Scientist: The target is a sugar phosphate isomerase/epimerase from Bacteroidota: MEMDMYWITKANQDPTKLIDENPGRFPLWHLKDMNNTTDRAFTEVGNGIIDFKKIFKSANKAGLKYFFVEQDKCPGDPYDSIKKSISYIKNNLV

The starting binder is a nanobody: QVQLVESGGGLVQAGGSLRLSCAASGSLSQIFGEGWYRQAPGKQRELVAAITITGRLIYADSVKGRFTLSRDNAKNTVYLQMNSLKPEDTAVYYCNVLTLNDYWGQGTQVTVSS

This is the structural model for those sequences.
């Protein structure tokens, strides 16, 4: 099964609760962040409201093997946004 | 370690074509994106074209319709087909492979004469 952190949050669900209920069932994650606006727009991982530090504490329980880094809409160059997200992940999550 | 081998640069007349190649080798962790940047003298490095792991293609406005990025997954190689070249395309072109580490090629010179 795959987990998309933006869409789980948009649906008012808790990724860590889903992992607790389904251990070992989420080997592939889509890392997308959400800003703190009424539109809940996409933002770079680490710049939004999704608590990835908490979620990554459950990575082994989830069975995480691979993740994608995506941002469906970007204020500027999408590749630069992906690079910013990767930098945050490298320095803070893995 | 990842090693990048760039090829295909050179001198070409305006209106001509070149195809750049970037072959990645070594111990590849997950690739999040691949692409080409360029830097003309006295200017900042700018993105030319990139492809993400999900297959999303990104082009600078200045090259859209003239340049085509493609990937050969079997060879772990990214190509930049550059058509209808203009003198303003003159720059050093750099291959980029984005993993958790950000890898860059040494650069290949493209010179477009009028």
């Amino acid at each position: 099964m795959e987990m998309d952190m933006y869409w789980i949050t948009k649906a008012n669900q808790d990724p860590t609760k889903l992992i607790d209920e389904n251990p070992g069932r989420f080997p592939l994650w889509h890392l997308k962040d959400m800003n703190n606006t009424t539109d809940r727009a996409f933002t770079e991982v680490g710049n939004g409201i999704i608590d990835f530090k908490k979620i990554f504490k459950s990575a082994n329980k989830a069975g995480l093997k691979y993740f994608f880094v995506e941002q469906d809409k970007c204020p500027g160059d999408p590749y630069d946004s992906i690079k910013k997200s990767i930098s945050y992940i490298k320095n803070n999550l893995v | 370690q990842v090693q990048l081998v760039e090829s295909g640069g050179g001198l070409v007349q305006a209106g001509g074509s070149l195809r750049l190649s970037c072959a990645a080798s070594g111990s590849l962790s997950q690739i999040f994106g691949e692409g080409w940047y360029r830097q003309a003298p006295g200017k900042q490095r700018e993105l030319v074209a990139a492809i993400t792991i999900t297959g999303r293609l990104i082009y600078a406005d200045s090259v859209k319709g003239r340049f085509t990025l493609s990937r050969d997954n079997a060879k772990n190689t990214v190509y930049l087909q550059m058509n209808s070249l203009k003198p303003e395309d003159t720059a050093v072109y750099y291959c980029n492979v984005l993993t958790l580490n950000d890898y860059w090629g040494q650069g290949t010179q493209v010179t477009v004469s009028s």

How does it sit, numbering each chain sequentially?

Colleague: It covers a target helix and the neighbouring strand. Binder Q30, F32, I53 and T54 line the strand, while CDR3 meets target K83, I86 and K90 on the helix. Loop and framework residues surround target Y79. These structures and all binding outcomes are model predictions, so experiments could disagree. Each design is compared with the template, the best one so far.

Scientist: Is the A50->I + D102->Y design a stronger binder?

Colleague: No, it's predicted to be far weaker. In the template, binder A50 in CDR2 rests against target Y79, and D102 in CDR3 forms a salt bridge with target K83. No reliable pose emerges for this design. Crowding the tyrosine or losing the charge pair could each be responsible.

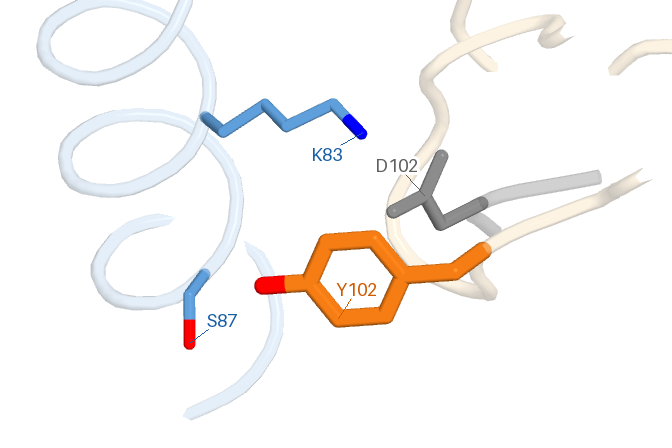
D102->Y overlaid on the template's pose near target K83 and S87, with the old side chain gray, the new one orange and target residues blue. These views use one predicted model apiece and draw its polar contacts as dashes; only those that persist from model to model count as bonds in the text.

Scientist: What's Q30->Y + T54->S likely to do to binding?

Colleague: Likely diminish it, by the prediction. Binder Q30 in CDR1 hydrogen-bonds to the backbone of target F67, and T54 in CDR2 lies against target E70. Tyrosine lacks glutamine's amide and serine lacks threonine's methyl, but the new placement is uncertain and neither loss is isolated.

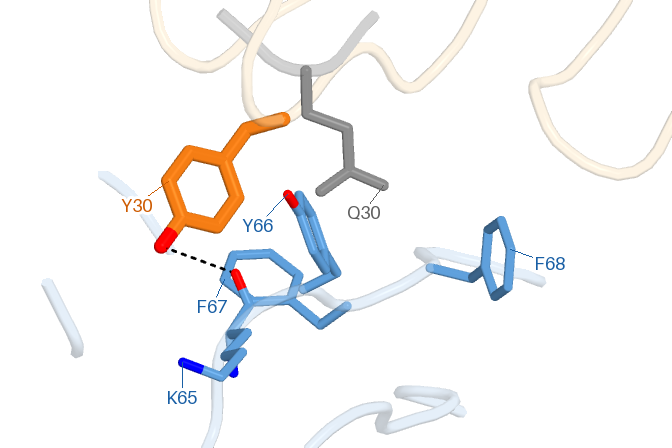
Q30->Y beside target Y66, F67 and F68.

Scientist: Is L98->Y likely to hurt the interaction?

Colleague: Yes, it's expected to hurt badly. Binder L98 in CDR3 nestles among target Y79, K83 and I86. Tyrosine's contacts can't be assigned with confidence, but its long, rigid ring may not fit that stretch of helix.

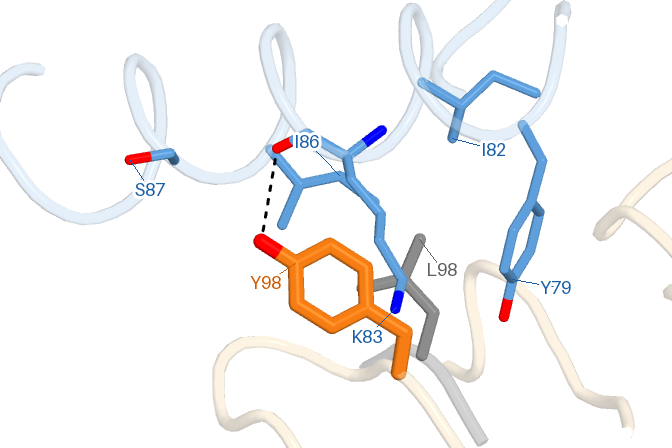
L98->Y among target Y79, I82, K83 and I86.

Scientist: True or false: L100->G binds less tightly than the template.

Colleague: True, far less tightly in the prediction. Binder L100 in CDR3 only grazes the target around I86, K90 and V94, and the design has no dependable pose, so contacts explain little. Glycine may make the loop too flexible.

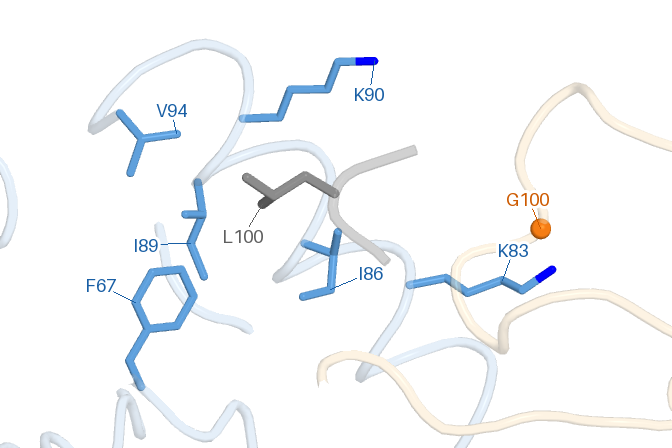
L100->G overlaid on the template's pose near target I86, I89, K90 and V94.

Scientist: What outcome would you anticipate from I53->D + N101->D?

Colleague: A predicted improvement, and this becomes the template. In CDR3, the hydrogen bond from N101 to target K90 becomes a salt bridge, as aspartate complements the lysine's positive charge. In CDR2, position 53 still touches target F68. Binder Q30 also gains a hydrogen bond to target Y66, and binder L100 settles against target K90. The charge pair is a plausible cause, though either replacement could contribute.

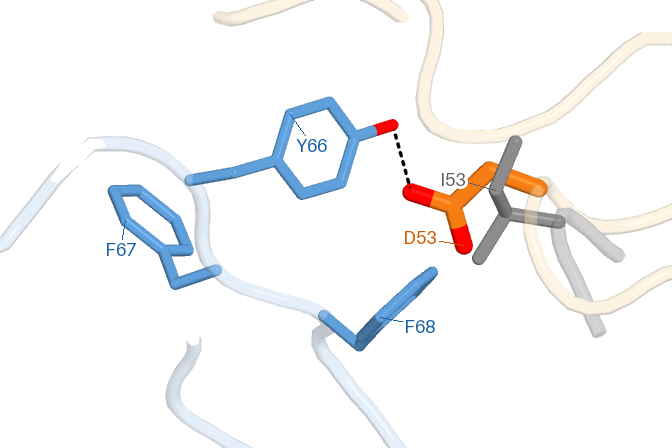
I53->D beside target Y66, F67 and F68.

Scientist: Is T54->S + L100->T going to bind worse?

Colleague: Yes, it's computed to be much worse. Binder S54 keeps contact with target F68 and trades packing against target E70 for a hydrogen bond, while binder T100 still meets target K90. These modest changes don't explain so large a drop, although both replacements remove nonpolar surface.

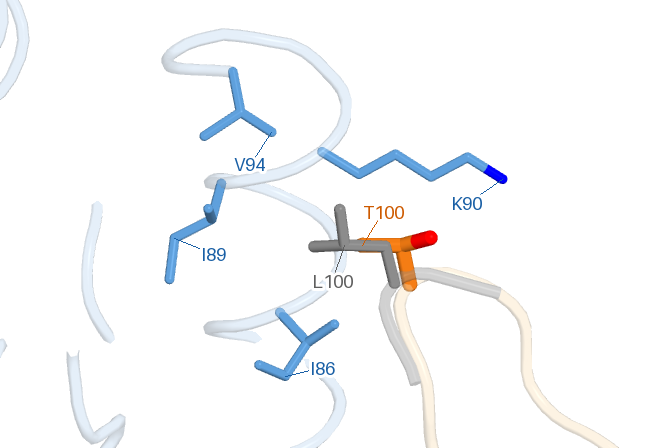
L100->T near target I86, I89, K90 and V94.

Scientist: Does G33->E make a stronger binder?

Colleague: No, a far weaker one is predicted. Binder G33 in CDR1 hydrogen-bonds through its backbone to target Y79. The glutamate design can't be placed reliably, but a charge may be unwelcome beside the largely nonpolar target P78, Y79 and I82.

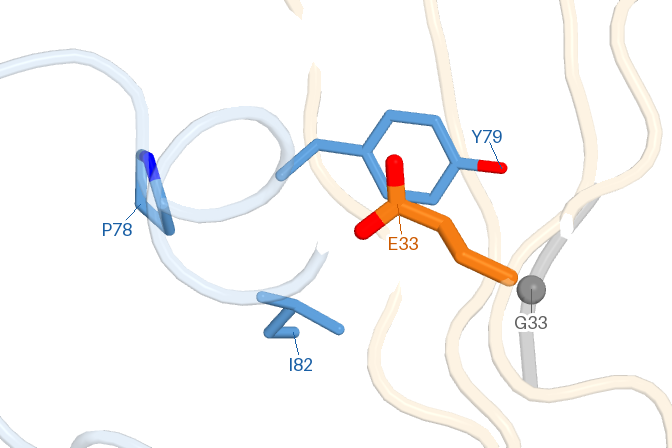
G33->E overlaid on the template's pose near target P78, Y79 and I82.

Scientist: What's Q30->L likely to do?

Colleague: It's expected to diminish binding. Leucine lies against target Y66 and F67 but cannot make glutamine's hydrogen bonds to them. Binder Y37 gains a hydrogen bond to target K83, apparently without making up the loss. This part of the strand seems to want a polar partner.

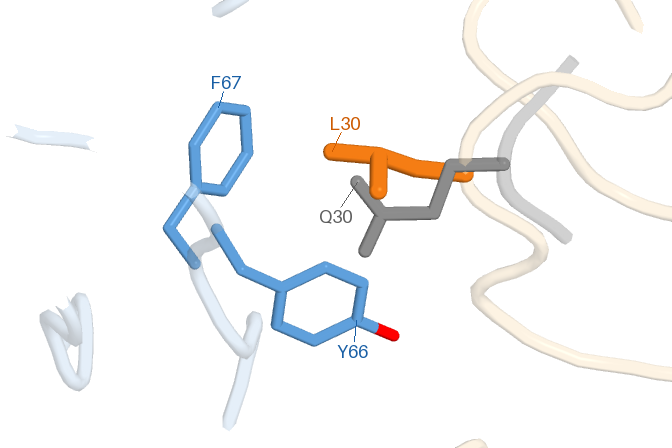
Q30->L beside target Y66 and F67.

Scientist: Would L98->N hurt the interaction?

Colleague: Yes, severely, as modelled. Asparagine keeps contact with target I86 but loses target Y79 and K83, and binder Q30 lets go of target Y66. Although close to leucine in size, a polar amide probably makes a poor partner for an aromatic ring and a lysine's hydrocarbon stem.

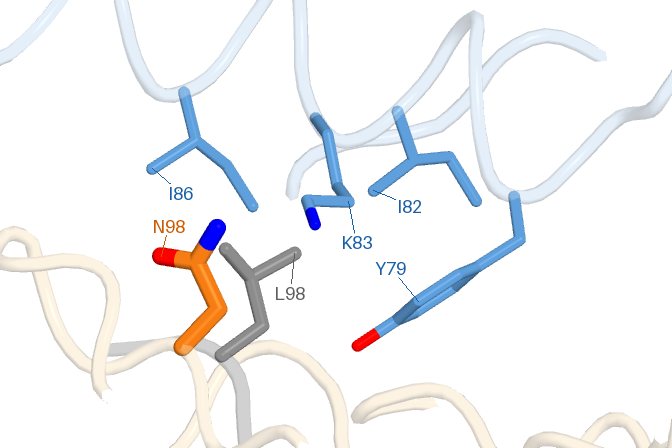
L98->N among target Y79, I82, K83 and I86.

Scientist: True or false: G33->W binds less tightly than the template.

Colleague: False; it's predicted to bind more tightly, and W33 joins D53 and D101 in the template. In place of glycine's backbone hydrogen bond, tryptophan lays its broad ring against target P78 and Y79, and both proline and tyrosine pair well with aromatics.

The pose shifts too. Binder Y37, in the framework, now touches and hydrogen-bonds to target D77, and binder D53 bonds to the backbone of target V69. Binder E34, L47 and A50 lose their contacts with target Y79. The benefit may therefore reflect the whole rearrangement.

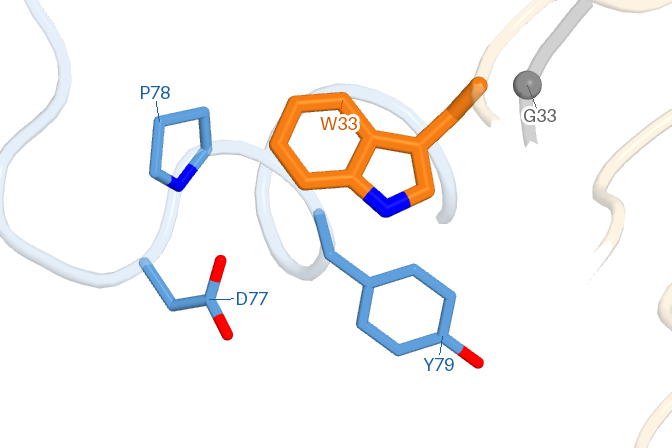
G33->W beside target D77, P78 and Y79.

Scientist: What would you anticipate from F32->Q + D53->T?

Colleague: A decline in predicted binding. Binder F32 in CDR1 sits against hydrophobic target F67, V69 and I86. Glutamine still touches the latter two and hydrogen-bonds to the strand's backbone. Binder T53 keeps target F68 but loses the bond to target V69, and binder T54 comes off the strand. The new hydrogen bonds may not repay the lost packing, though the replacements can't be judged separately.

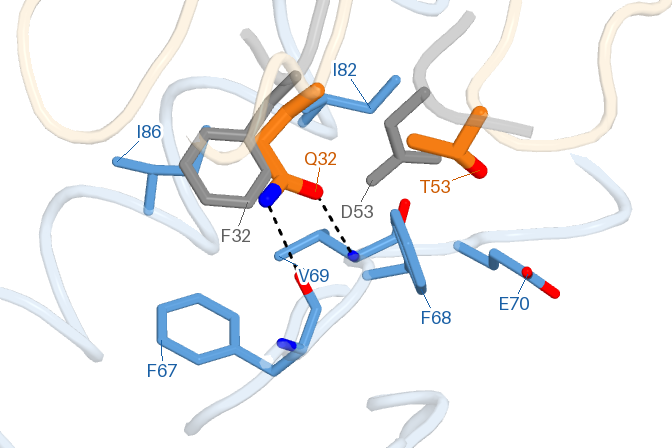
F32->Q + D53->T near target F67, F68, V69 and I86.

Scientist: Is D53->L + L98->V going to bind worse?

Colleague: Yes, far worse in the prediction, with no trustworthy pose. Leucine cannot reproduce binder D53's hydrogen bond to target V69, and valine may be too short to span target Y79, I82 and K83 as binder L98 does. Either could matter.

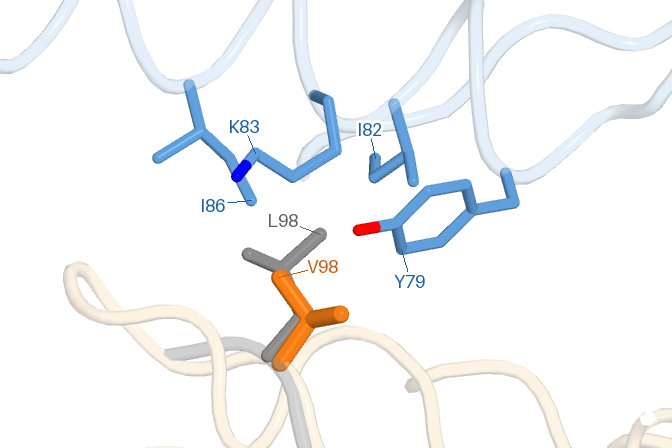
L98->V among target Y79, I82, K83 and I86.

Scientist: Is the L98->G design a stronger binder?

Colleague: No, it's computed to be much weaker. Its placement is unresolved, but glycine removes the entire side chain that meets target Y79, I82 and K83. Together with tyrosine and asparagine, this suggests that both leucine's size and its hydrophobicity count.

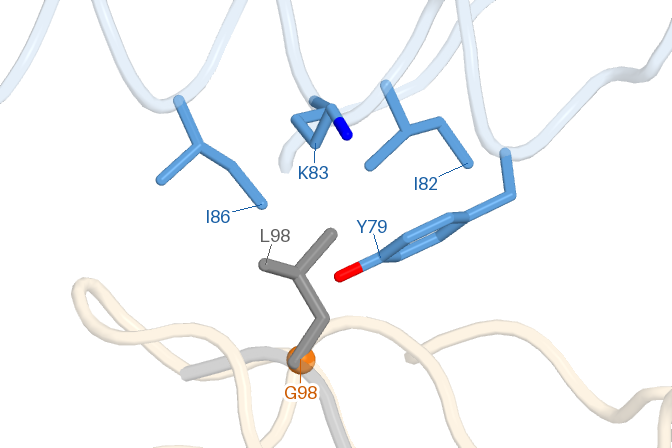
L98->G among target Y79, I82, K83 and I86.

Scientist: What's D53->L + T99->W likely to do to binding?

Colleague: Diminish it sharply, the prediction says. Binder position 53 gives up the carboxylate suited to bonding with the target backbone, while T99 in CDR3, which only brushes target I86, becomes very bulky. Without a credible pose, the cause stays open.

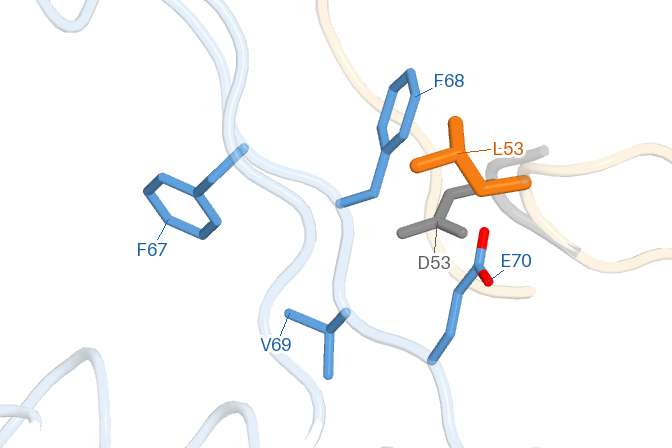
D53->L beside target F67, F68, V69 and E70.

Scientist: Is D53->E + L100->I likely to hurt the interaction?

Colleague: Yes, it's expected to. Binder E53 preserves the contact with target F68 and the bond to target V69. Binder I100 and D102 gain packing against target K90 and K83 respectively, while binder T54 loses target E70. The longer acid might displace its neighbour, but the contacts give no clear explanation.

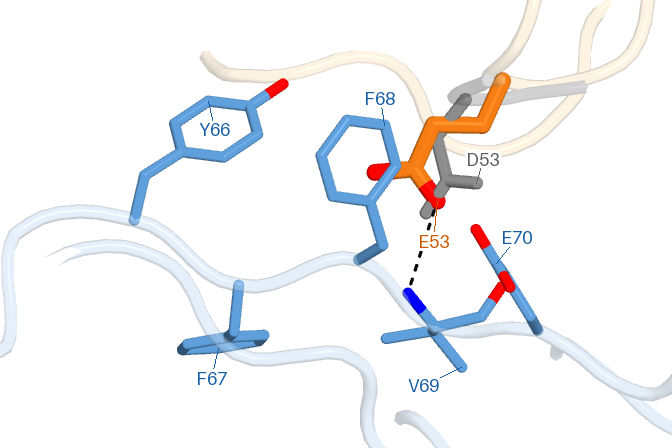
D53->E beside target F68, V69 and E70.

Scientist: True or false: Q30->P + N96->R binds less tightly than the template.

Colleague: True, much less tightly as modelled. Proline touches target Y66 but loses the hydrogen bond to the backbone of target F67. In CDR3, arginine keeps N96's contact with target Y79 and adds a hydrogen bond, yet binder Y37 loses target D77 and Y79. Proline may distort CDR1, or arginine may crowd the framework away.

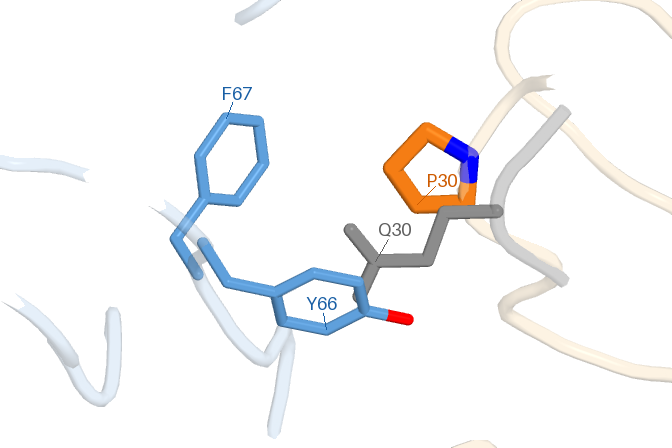
Q30->P beside target Y66 and F67.

Scientist: What would you anticipate from L100->F?

Colleague: Essentially no change in predicted binding, so the template keeps leucine. Where leucine skims the surface, phenylalanine presses against target I86, I89, K90 and V94, and its backbone hydrogen-bonds to that lysine. Binder D102 also gains packing against target K83. Extra contacts evidently don't guarantee a better design.

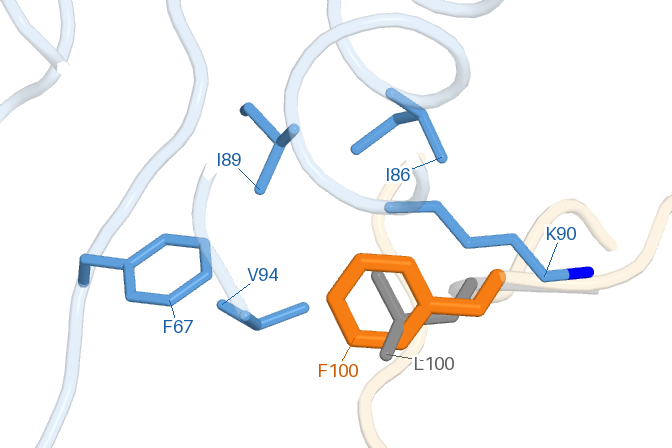
L100->F near target I86, I89, K90 and V94.

Scientist: Is T54->I going to bind worse?

Colleague: No, it's predicted to bind about equally, and threonine stays. Both side chains rest against target F68 and E70. They share a branched shape, which suggests that threonine's hydroxyl is dispensable here.

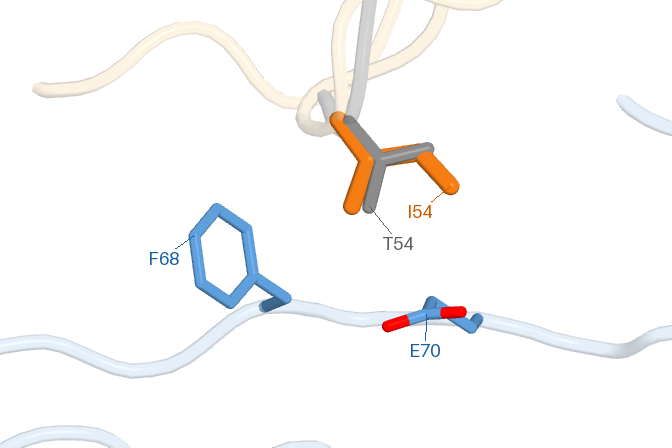
T54->I beside target F68 and E70.

Scientist: Is the W33->R design a stronger binder?

Colleague: No, it's expected to be far weaker. Arginine hydrogen-bonds to the backbone of target P78 but gives up tryptophan's packing against target P78 and Y79. Binder N96 and L98 also lose that tyrosine. As with glutamate, a charged side chain seems ill suited to this patch.

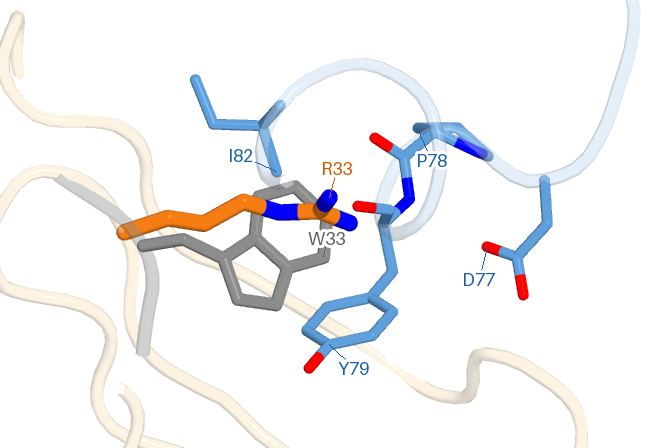
W33->R near target D77, P78, Y79 and I82.

Scientist: Which design is best overall?

Colleague: The one carrying G33->W + I53->D + N101->D. It's predicted to bind far better than the start, with moderate confidence in its interface.

Its sequence is: QVQLVESGGGLVQAGGSLRLSCAASGSLSQIFWEGWYRQAPGKQRELVAAITDTGRLIYADSVKGRFTLSRDNAKNTVYLQMNSLKPEDTAVYYCNVLTLDDYWGQGTQVTVSS

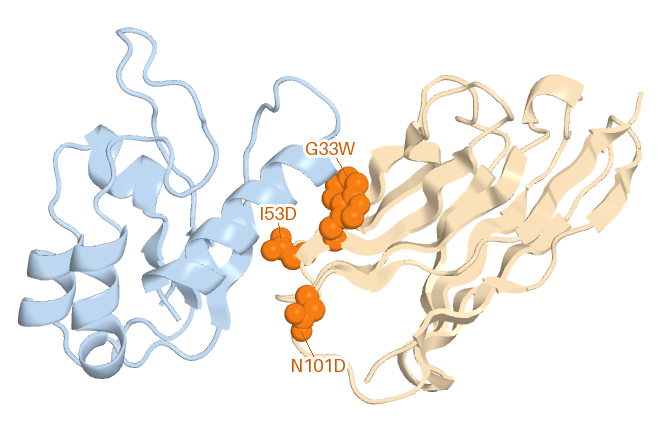
The whole complex, with the target pale blue, the binder pale orange and the side chains from G33->W + I53->D + N101->D as orange spheres.

Scientist: What does this target want from a binder?

Colleague: The predictions favor a hydrophobic centre with polar edges. Binder W33 supplies an aromatic face for target P78 and Y79, binder L98 fits the helix, and binder F32 bridges helix and strand. Framework Y37 and W104 help enclose target Y79.

At the edges, they favor acidic binder D101 and D102 opposite target K90 and K83, and hydrogen bonds from binder Q30 and D53 to the strand's backbone. The evidence for binder positions 32, 53, 101 and 102 is less direct, since they change only in pairs.

Binder position 54 tolerates isoleucine, and 100 tolerates phenylalanine. The predictions argue against charge at binder position 33, a bulky, polar or missing side chain at 98, glycine at 100, and giving up the amide at 30.